# Tuning a nanobody against a DUF4325 protein

The target is a DUF4325 domain-containing protein from Gammaproteobacteria, possibly a single domain of it: MNSHKTIPVTTEFHPRPKGRYAKDAPGCEKSSGEVFRKQCLVPALREFDSVLVDLTGYNRYGRSFLDEAFGGLISREHFTKAELDKKLTVKHDDVESFISIINERIISAEENRLKE

The starting binder is a nanobody: QVQLQESGGGLVQPGGSLRLSCAASGLTIRDFRMGWFRQAPGKEREFVAMISRSGRSTDYADSVKGRFTISRDNGKNTVYLQMDSLKPEDTAVYYCAAKGGVSTKYRDLDTYWSWGQGTQVTVSS

Folding the sequences together gives this model.
């Protein structure tokens, strides 16, 4: 049997995620990609065999938020793309381009990991 | 706990048909790409078919193209494999699996995080 967790971002993390780093602006200590990665993504990925991140409910995610949250899994937390290809699933019922951005950021972070 | 349960296997004559079902519990399959794999005695588990989350995109191993059809009913939380024109070479245990990741590599076993226990298909005269 396999363990699974779903993270509904707008209800479990923040209704309007914004920013790259906690100190980018007032409010980013609760809303940013860095904070989402550290508080939600990493603990879930370490505890569960599968994690589904549901971005549905908010349509204005910035590239910096997505890059820091998901690309940062590799660049900051040292996951590999192979691990994420198995464990991490992302969806948005209304905006498919967010998944494309996340995939691009993960690929870019993996390429950098393999060079460094 | 996530469980994938295959059913519909059995003994069938060459040229016959079977329909496999994969019912999921503890998981909403609508959110995942799903695959079928098979393993014949003494062989490695091999890719059979994949279906996208919406069901709009599918792919098949060359050995089953034109004979097998993967489908899904997200409302019933179930994936199907329709197997027609069965051959003795199709004899195997068939496994349903859920795919993780954002990667397009769906033929590799390593990208599937949940597996059923399998259902035996035997094609013999």
């Amino acid at each position: 049997m396999n363990s699974h967790k779903t993270i509904p971002v707008t209800t479990e993390f923040h209704p309007r995620p914004k920013g790259r780093y906690a100190k980018d602006a007032p409010g980013c200590e609760k809303s940013s990609g860095e904070v989402f990665r550290k508080q939600c993504l990493v603990p879930a990925l370490r505890e569960f065999d599968s994690v589904l991140v549901d971005l549905t409910g908010y349509n204005r995610y910035g590239r910096s938020f997505l890059d820091e949250a998901f690309g940062g899994l590799i660049s900051r937390e040292h996951f590999t793309k192979a691990e994420l290809d198995k464990k991490l699933t992302v969806k948005h019922d209304d905006v498919e381009s967010f998944i494309s951005i996340i995939n691009e950021r993960i690929i870019s972070a993996e390429e950098n990991r393999l060079k460094e | 706990q996530v469980q994938l349960q295959e059913s519909g296997g059995g003994l069938v004559q060459p040229g016959g048909s079977l329909r496999l079902s994969c019912a999921a519990s503890g998981l909403t399959i609508r959110d995942f790409r799903m695959g079928w794999f098979r393993q014949a005695p003494g062989k490695e588990r091999e890719f059979v078919a994949m279906i996208s989350r919406s069901g709009r995109s599918t792919d098949y191993a060359d050995s089953v193209k034109g004979r097998f059809t993967i489908s899904r009913d997200n409302g019933k939380n179930t994936v199907y494999l329709q197997m027609d024109s069965l051959k003795p070479e199709d004899t195997a245990v068939y496994y349903c699996a859920a795919k993780g990741g954002v990667s397009t590599k769906y033929r590799d076993l390593d990208t599937y995080w949940s597996w059923g226990q399998g259902t035996q298909v035997t094609v013999s005269s």

At the site, the binder's CDR3 loop lies against target Asp85, Leu88, Val90 and Asn103, and also reaches target His4 and Ser50. CDR1 covers target strand residues His4, Leu52, Thr89 and Lys91, while framework Val2 meets target Asn2.

Numbering is sequential along each chain rather than by an antibody scheme, and residues belong to the binder unless marked as the target's. All structures and changes in binding are computed, with none measured. The baseline is the best design so far.

## 1. G101N

What happens when a CDR3 glycine gains an amide side chain? Predicted affinity rises, and G101N enters the baseline. Gly101 makes backbone hydrogen bonds with target Asp85 and Leu88. Asn101 instead bonds through its side chain to the backbone of target Val90, and through its backbone to target Asn103, which may anchor the loop better.

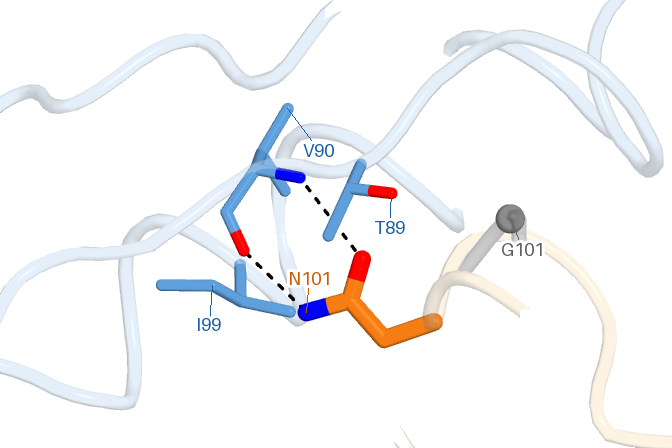
G101N near target Thr89, Val90 and Ile99, with the old binder laid onto the new pose, the old side chain gray, the new orange and the target's residues blue. Dashes in these pictures mark polar contacts in a single prediction; only those that persist from model to model count as bonds in the text.

## 2. F32M

Can methionine replace a CDR1 phenylalanine? Predicted affinity falls steeply. Phe32 rests against target His4 and Thr89, where a flat, rigid ring may fit better than a flexible chain. The variant cannot be placed reliably, so its contacts are unknown.

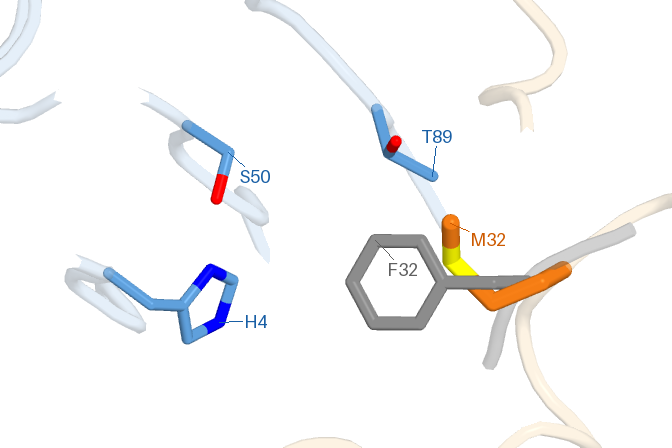
F32M with target His4, Ser50 and Thr89.

## 3. V102F/W113A

What if one CDR3 side chain grows while another shrinks? V102F/W113A ranks higher and becomes the baseline. Val102 touches target Asp85 and Leu88, whereas Phe102 reaches a largely hydrophobic patch of target Leu88, Val90, Ile99, Ile102 and Asn103. Ala113 keeps contact with target Lys86 but gives up the tryptophan's contacts with target Asn2, His4 and Ser50. This round alone cannot divide the credit.

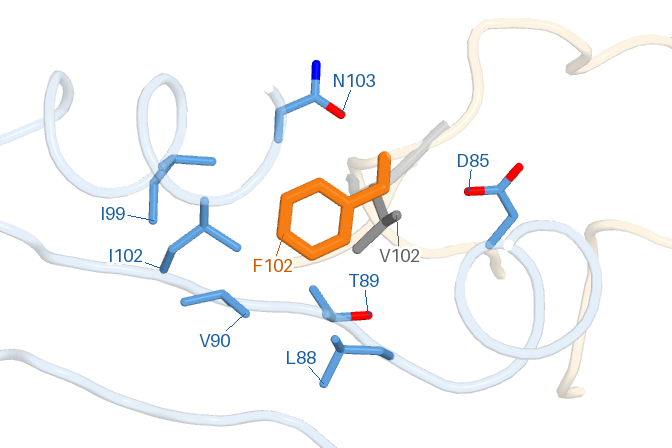
V102F among target Leu88, Val90, Ile99, Ile102 and Asn103.

## 4. D31E/R53S

How does a longer acid in CDR1 fare alongside serine in CDR2? The pair is predicted to destabilize the complex severely. In the baseline, Asp31 forms a salt bridge with target Lys91, and Arg53 another with target Glu96. Disturbing these is a plausible cause, though no dependable structure confirms it.

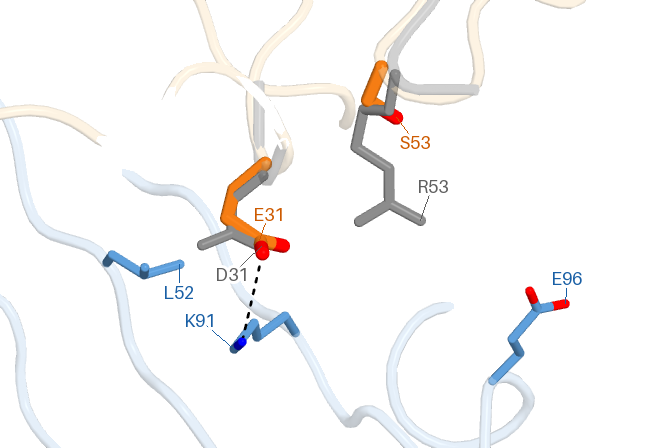
D31E/R53S with target Leu52, Lys91 and Glu96.

## 5. G100W

What does tryptophan do at CDR3 position 100? By the model, the design is much less likely to bind. Gly100 only grazes target Leu88 and Thr89. The variant's placement is uncertain, but the loop may lack room for a ring or need glycine's flexibility.

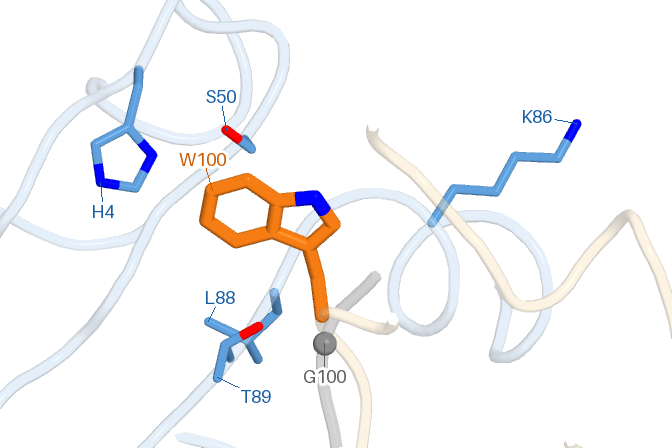
G100W near target His4, Leu88 and Thr89.

## 6. F102Y

What follows from adding a hydroxyl to Phe102? Predicted affinity is far lower. Tyr102 retains target Val90 and Ile99 but loses target Leu88, Ile102 and Asn103, along with a backbone hydrogen bond to target Lys81. A polar tip is probably hard to accommodate in this greasy patch.

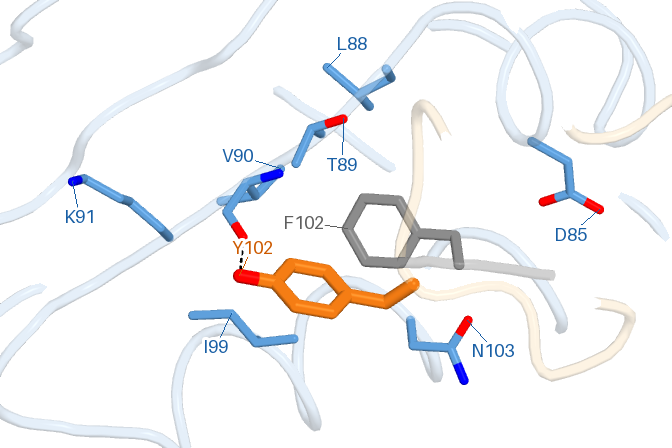
F102Y beside target Leu88, Val90 and Ile99.

## 7. F102Y/D110W

How does that tyrosine fare with a tryptophan further along CDR3? F102Y/D110W ranks far below the baseline. Asp110 only brushes target Lys86, and the variant gives no trustworthy contacts. Since F102Y alone is costly, little can be concluded about Trp110.

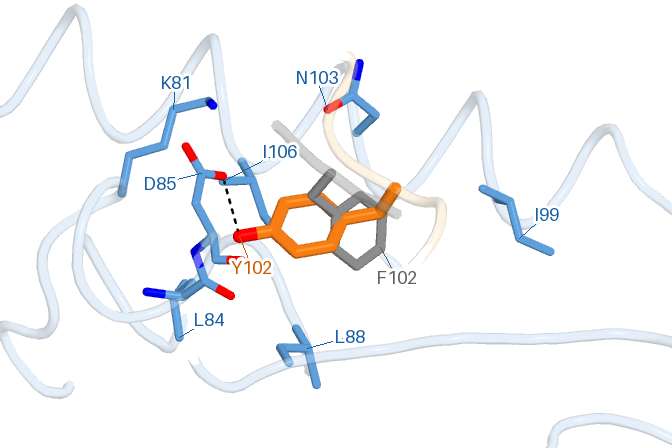
F102Y with target Lys81, Leu84, Leu88 and Ile106.

## 8. N101F/S103N

What if both neighbors of Phe102 change? With N101F/S103N, predicted affinity falls sharply. Phenylalanine cannot reproduce the Asn101 side-chain bond to target Val90, and asparagine adds bulk where Ser103 meets target Asp85. Either could matter, and the model settles on no reliable arrangement.

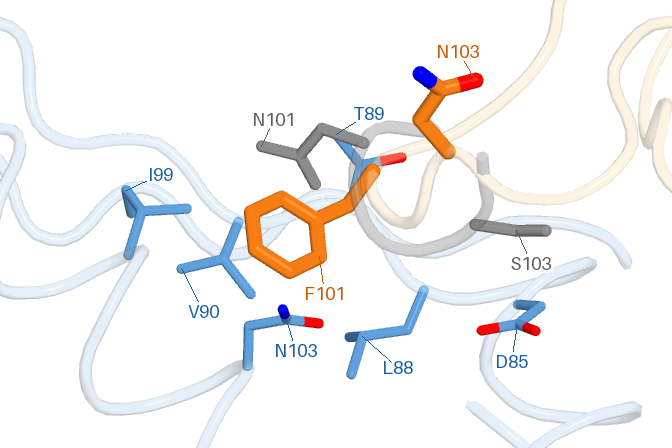
N101F/S103N near target Asp85, Val90 and Ile99.

## 9. G100Y

How does tyrosine fare at position 100? This swap is predicted to destabilize the complex greatly. Its contacts are unresolved, but two aromatic replacements now suggest that the light contact of Gly100 with target Leu88 and Thr89 does not signal usable space.

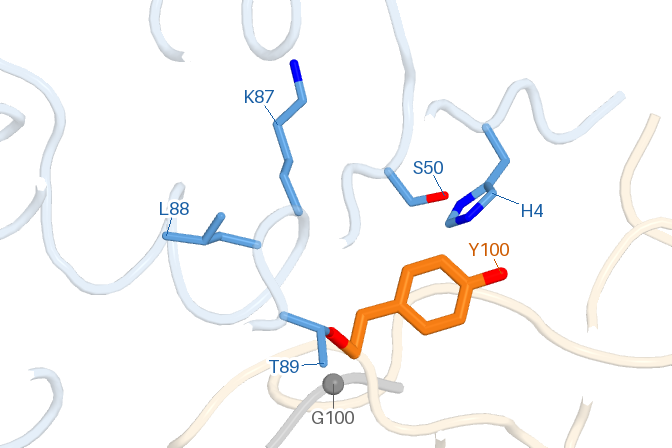
G100Y near target His4, Leu88 and Thr89.

## 10. S103G

What comes of removing the Ser103 side chain in CDR3? Predicted affinity is much higher, and S103G joins the baseline. Where serine leans on target Asp85, glycine hydrogen-bonds to it through its backbone. Lys99 and Phe102 also gain contacts with that aspartate, although Phe102 loses its bond to target Lys81. Glycine may let the loop settle closer to the helix.

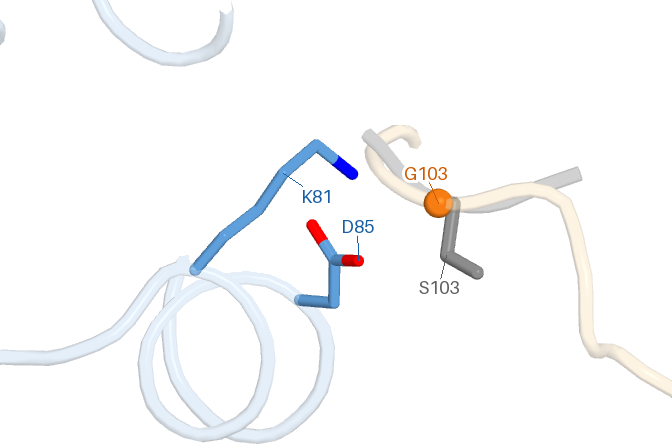
S103G with target Lys81 and Asp85.

## 11. D31F

Can a ring take over from the acid at CDR1 position 31? D31F ranks lower. Phe31 still lies against target Lys91 but cannot form the aspartate's salt bridge, suggesting that the charge contributes beyond simple contact.

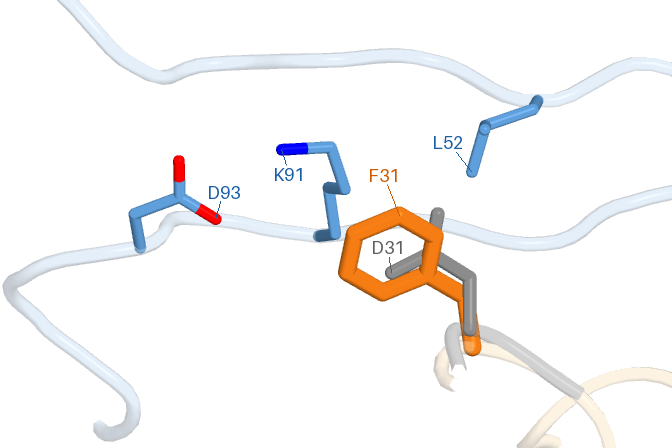
D31F beside target Leu52, Lys91 and Asp93.

## 12. D110M

What does methionine bring to CDR3 position 110? Predicted affinity is about the same, so the baseline stays. The backbone hydrogen bond from Asp110 to target Lys86 gives way to a glancing contact, apparently at little cost.

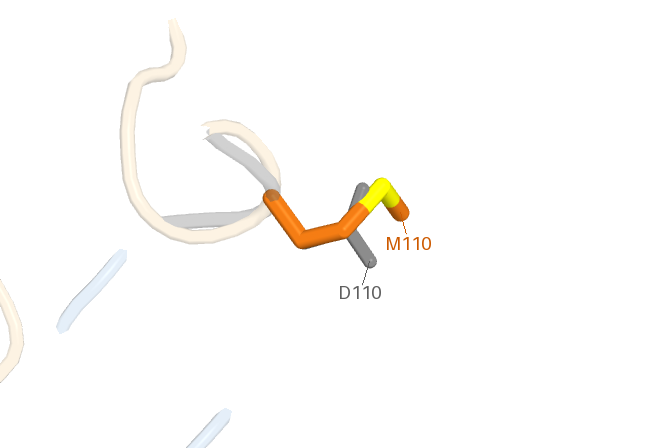
D110M, with no target residue close enough to draw.

## 13. N101W

What if Asn101 becomes tryptophan? The model finds binding much less likely. Trp101 reaches target Ile99 and Asn103, but the bond to target Val90 disappears, as do those from Lys99 and Gly103 to target Asp85. Added bulk seems a poor trade for this polar network.

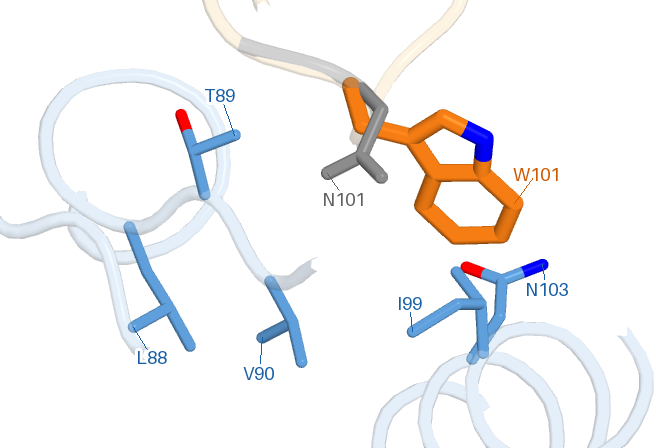
N101W with target Val90, Ile99 and Asn103.

## 14. S114Y

How does tyrosine fare at the end of CDR3? Predicted affinity falls a long way. Ser114 skims target Asn2 and Ser50, while Tyr114 presses against both and target His4, hydrogen-bonding to the latter two. However, Val2 loses its hold on target Asn2, and Lys99 its bond to target Asp85. These losses may outweigh the local gains.

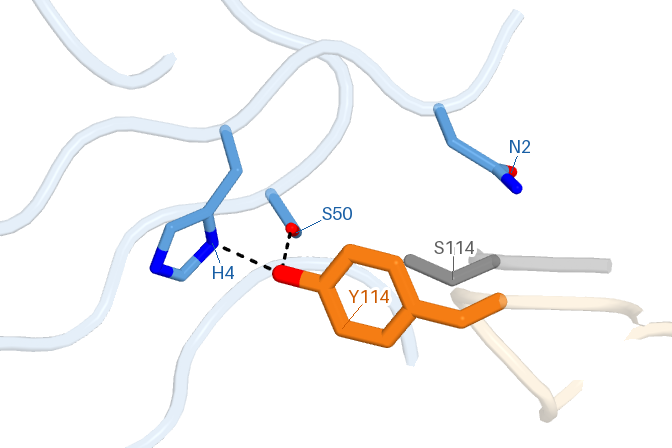
S114Y among target Asn2, His4 and Ser50.

## 15. F102V

What happens if position 102 returns to valine? The design ranks far lower. Val102 touches target Leu84, Asp85 and Leu88 but misses target Val90, Ile99, Ile102 and Asn103. This single swap shows that the baseline depends on Phe102, probably for its nonpolar reach.

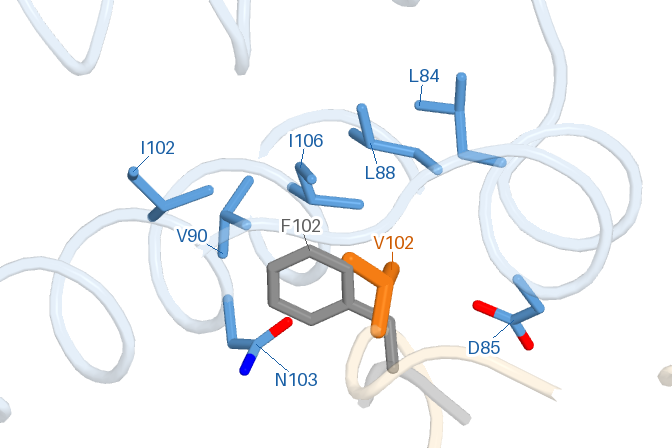
F102V with target Leu84, Asp85, Leu88 and Val90.

## 16. D31N/F102V

And if that valine comes with a neutral amide in CDR1? Predicted affinity is again far lower. Val102 makes the same limited contacts, Asn31 meets target Leu52 instead of pairing with target Lys91, and Gly103 loses its bond to target Asp85. The share due to D31N is unclear.

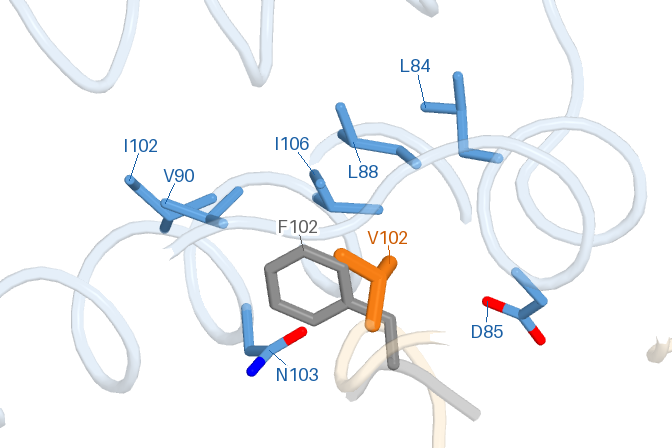
F102V near target Leu84, Leu88, Ile102 and Asn103.

## 17. D110L

What does leucine do at position 110? The ranking hardly moves, and Asp110 stays. Like methionine, leucine trades the backbone bond to target Lys86 for a faint touch, consistent with a peripheral position.

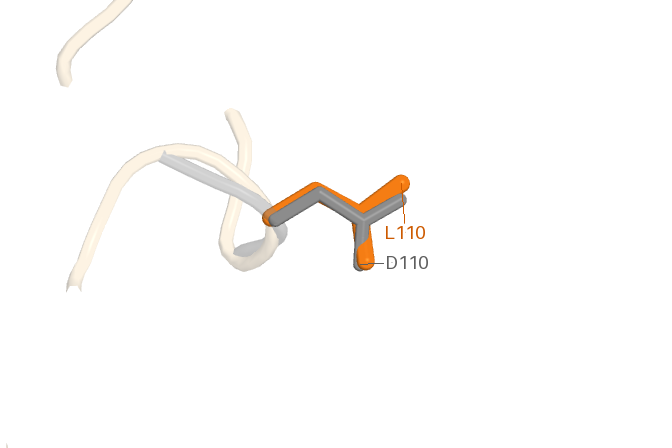
D110L, with no target residue near enough to show.

## 18. F32Y

What does a hydroxyl do on Phe32 in CDR1? Predicted affinity is essentially unchanged, and the baseline stands. Either ring rests on target Thr89, which, given the methionine result, suggests that aromatic shape matters. Gly103 loses its bond to target Asp85 here, so that bond alone may not explain round 10.

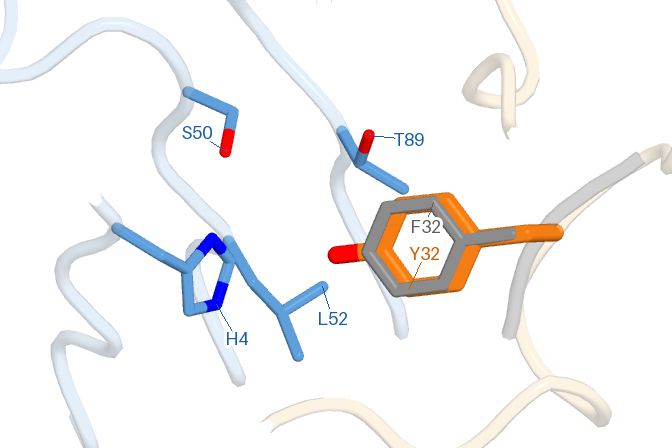
F32Y with target His4, Leu52 and Thr89.

## The resulting design

The best design carries G101N/V102F/S103G/W113A and ranks far higher than the start: QVQLQESGGGLVQPGGSLRLSCAASGLTIRDFRMGWFRQAPGKEREFVAMISRSGRSTDYADSVKGRFTISRDNGKNTVYLQMDSLKPEDTAVYYCAAKGNFGTKYRDLDTYASWGQGTQVTVSS

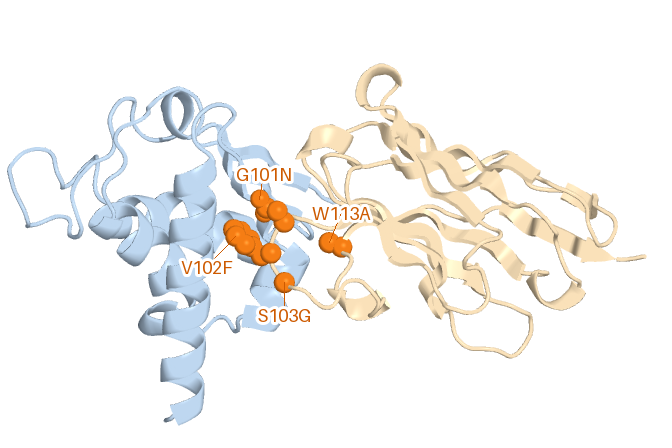
The whole final complex, with the target pale blue, the binder pale orange and the side chains that differ from the start as orange spheres.

## What this target wants

The predictions favor a CDR3 with one large hydrophobic anchor among small or polar neighbors. Phe102 covers the patch around target Leu88, Val90, Ile99 and Ile102, where valine appears too short and tyrosine too polar. Asn101 offers an amide to the backbone of target Val90, and Gly103 sits against target Asp85, supported by Lys99.

Around this core, they favor an aromatic ring at position 32 and an acid at 31 facing target Lys91. Arg53 pairs with target Glu96 and Ala113 touches target Lys86, though neither is tested alone. Position 110 tolerates methionine or leucine without gain.

They disfavor large aromatic side chains at 100, 101 and 114. New contacts at the last two come with lower predicted affinity and lost hydrogen bonds, so the existing links to target Asn2, Asp85 and Val90 look worth preserving.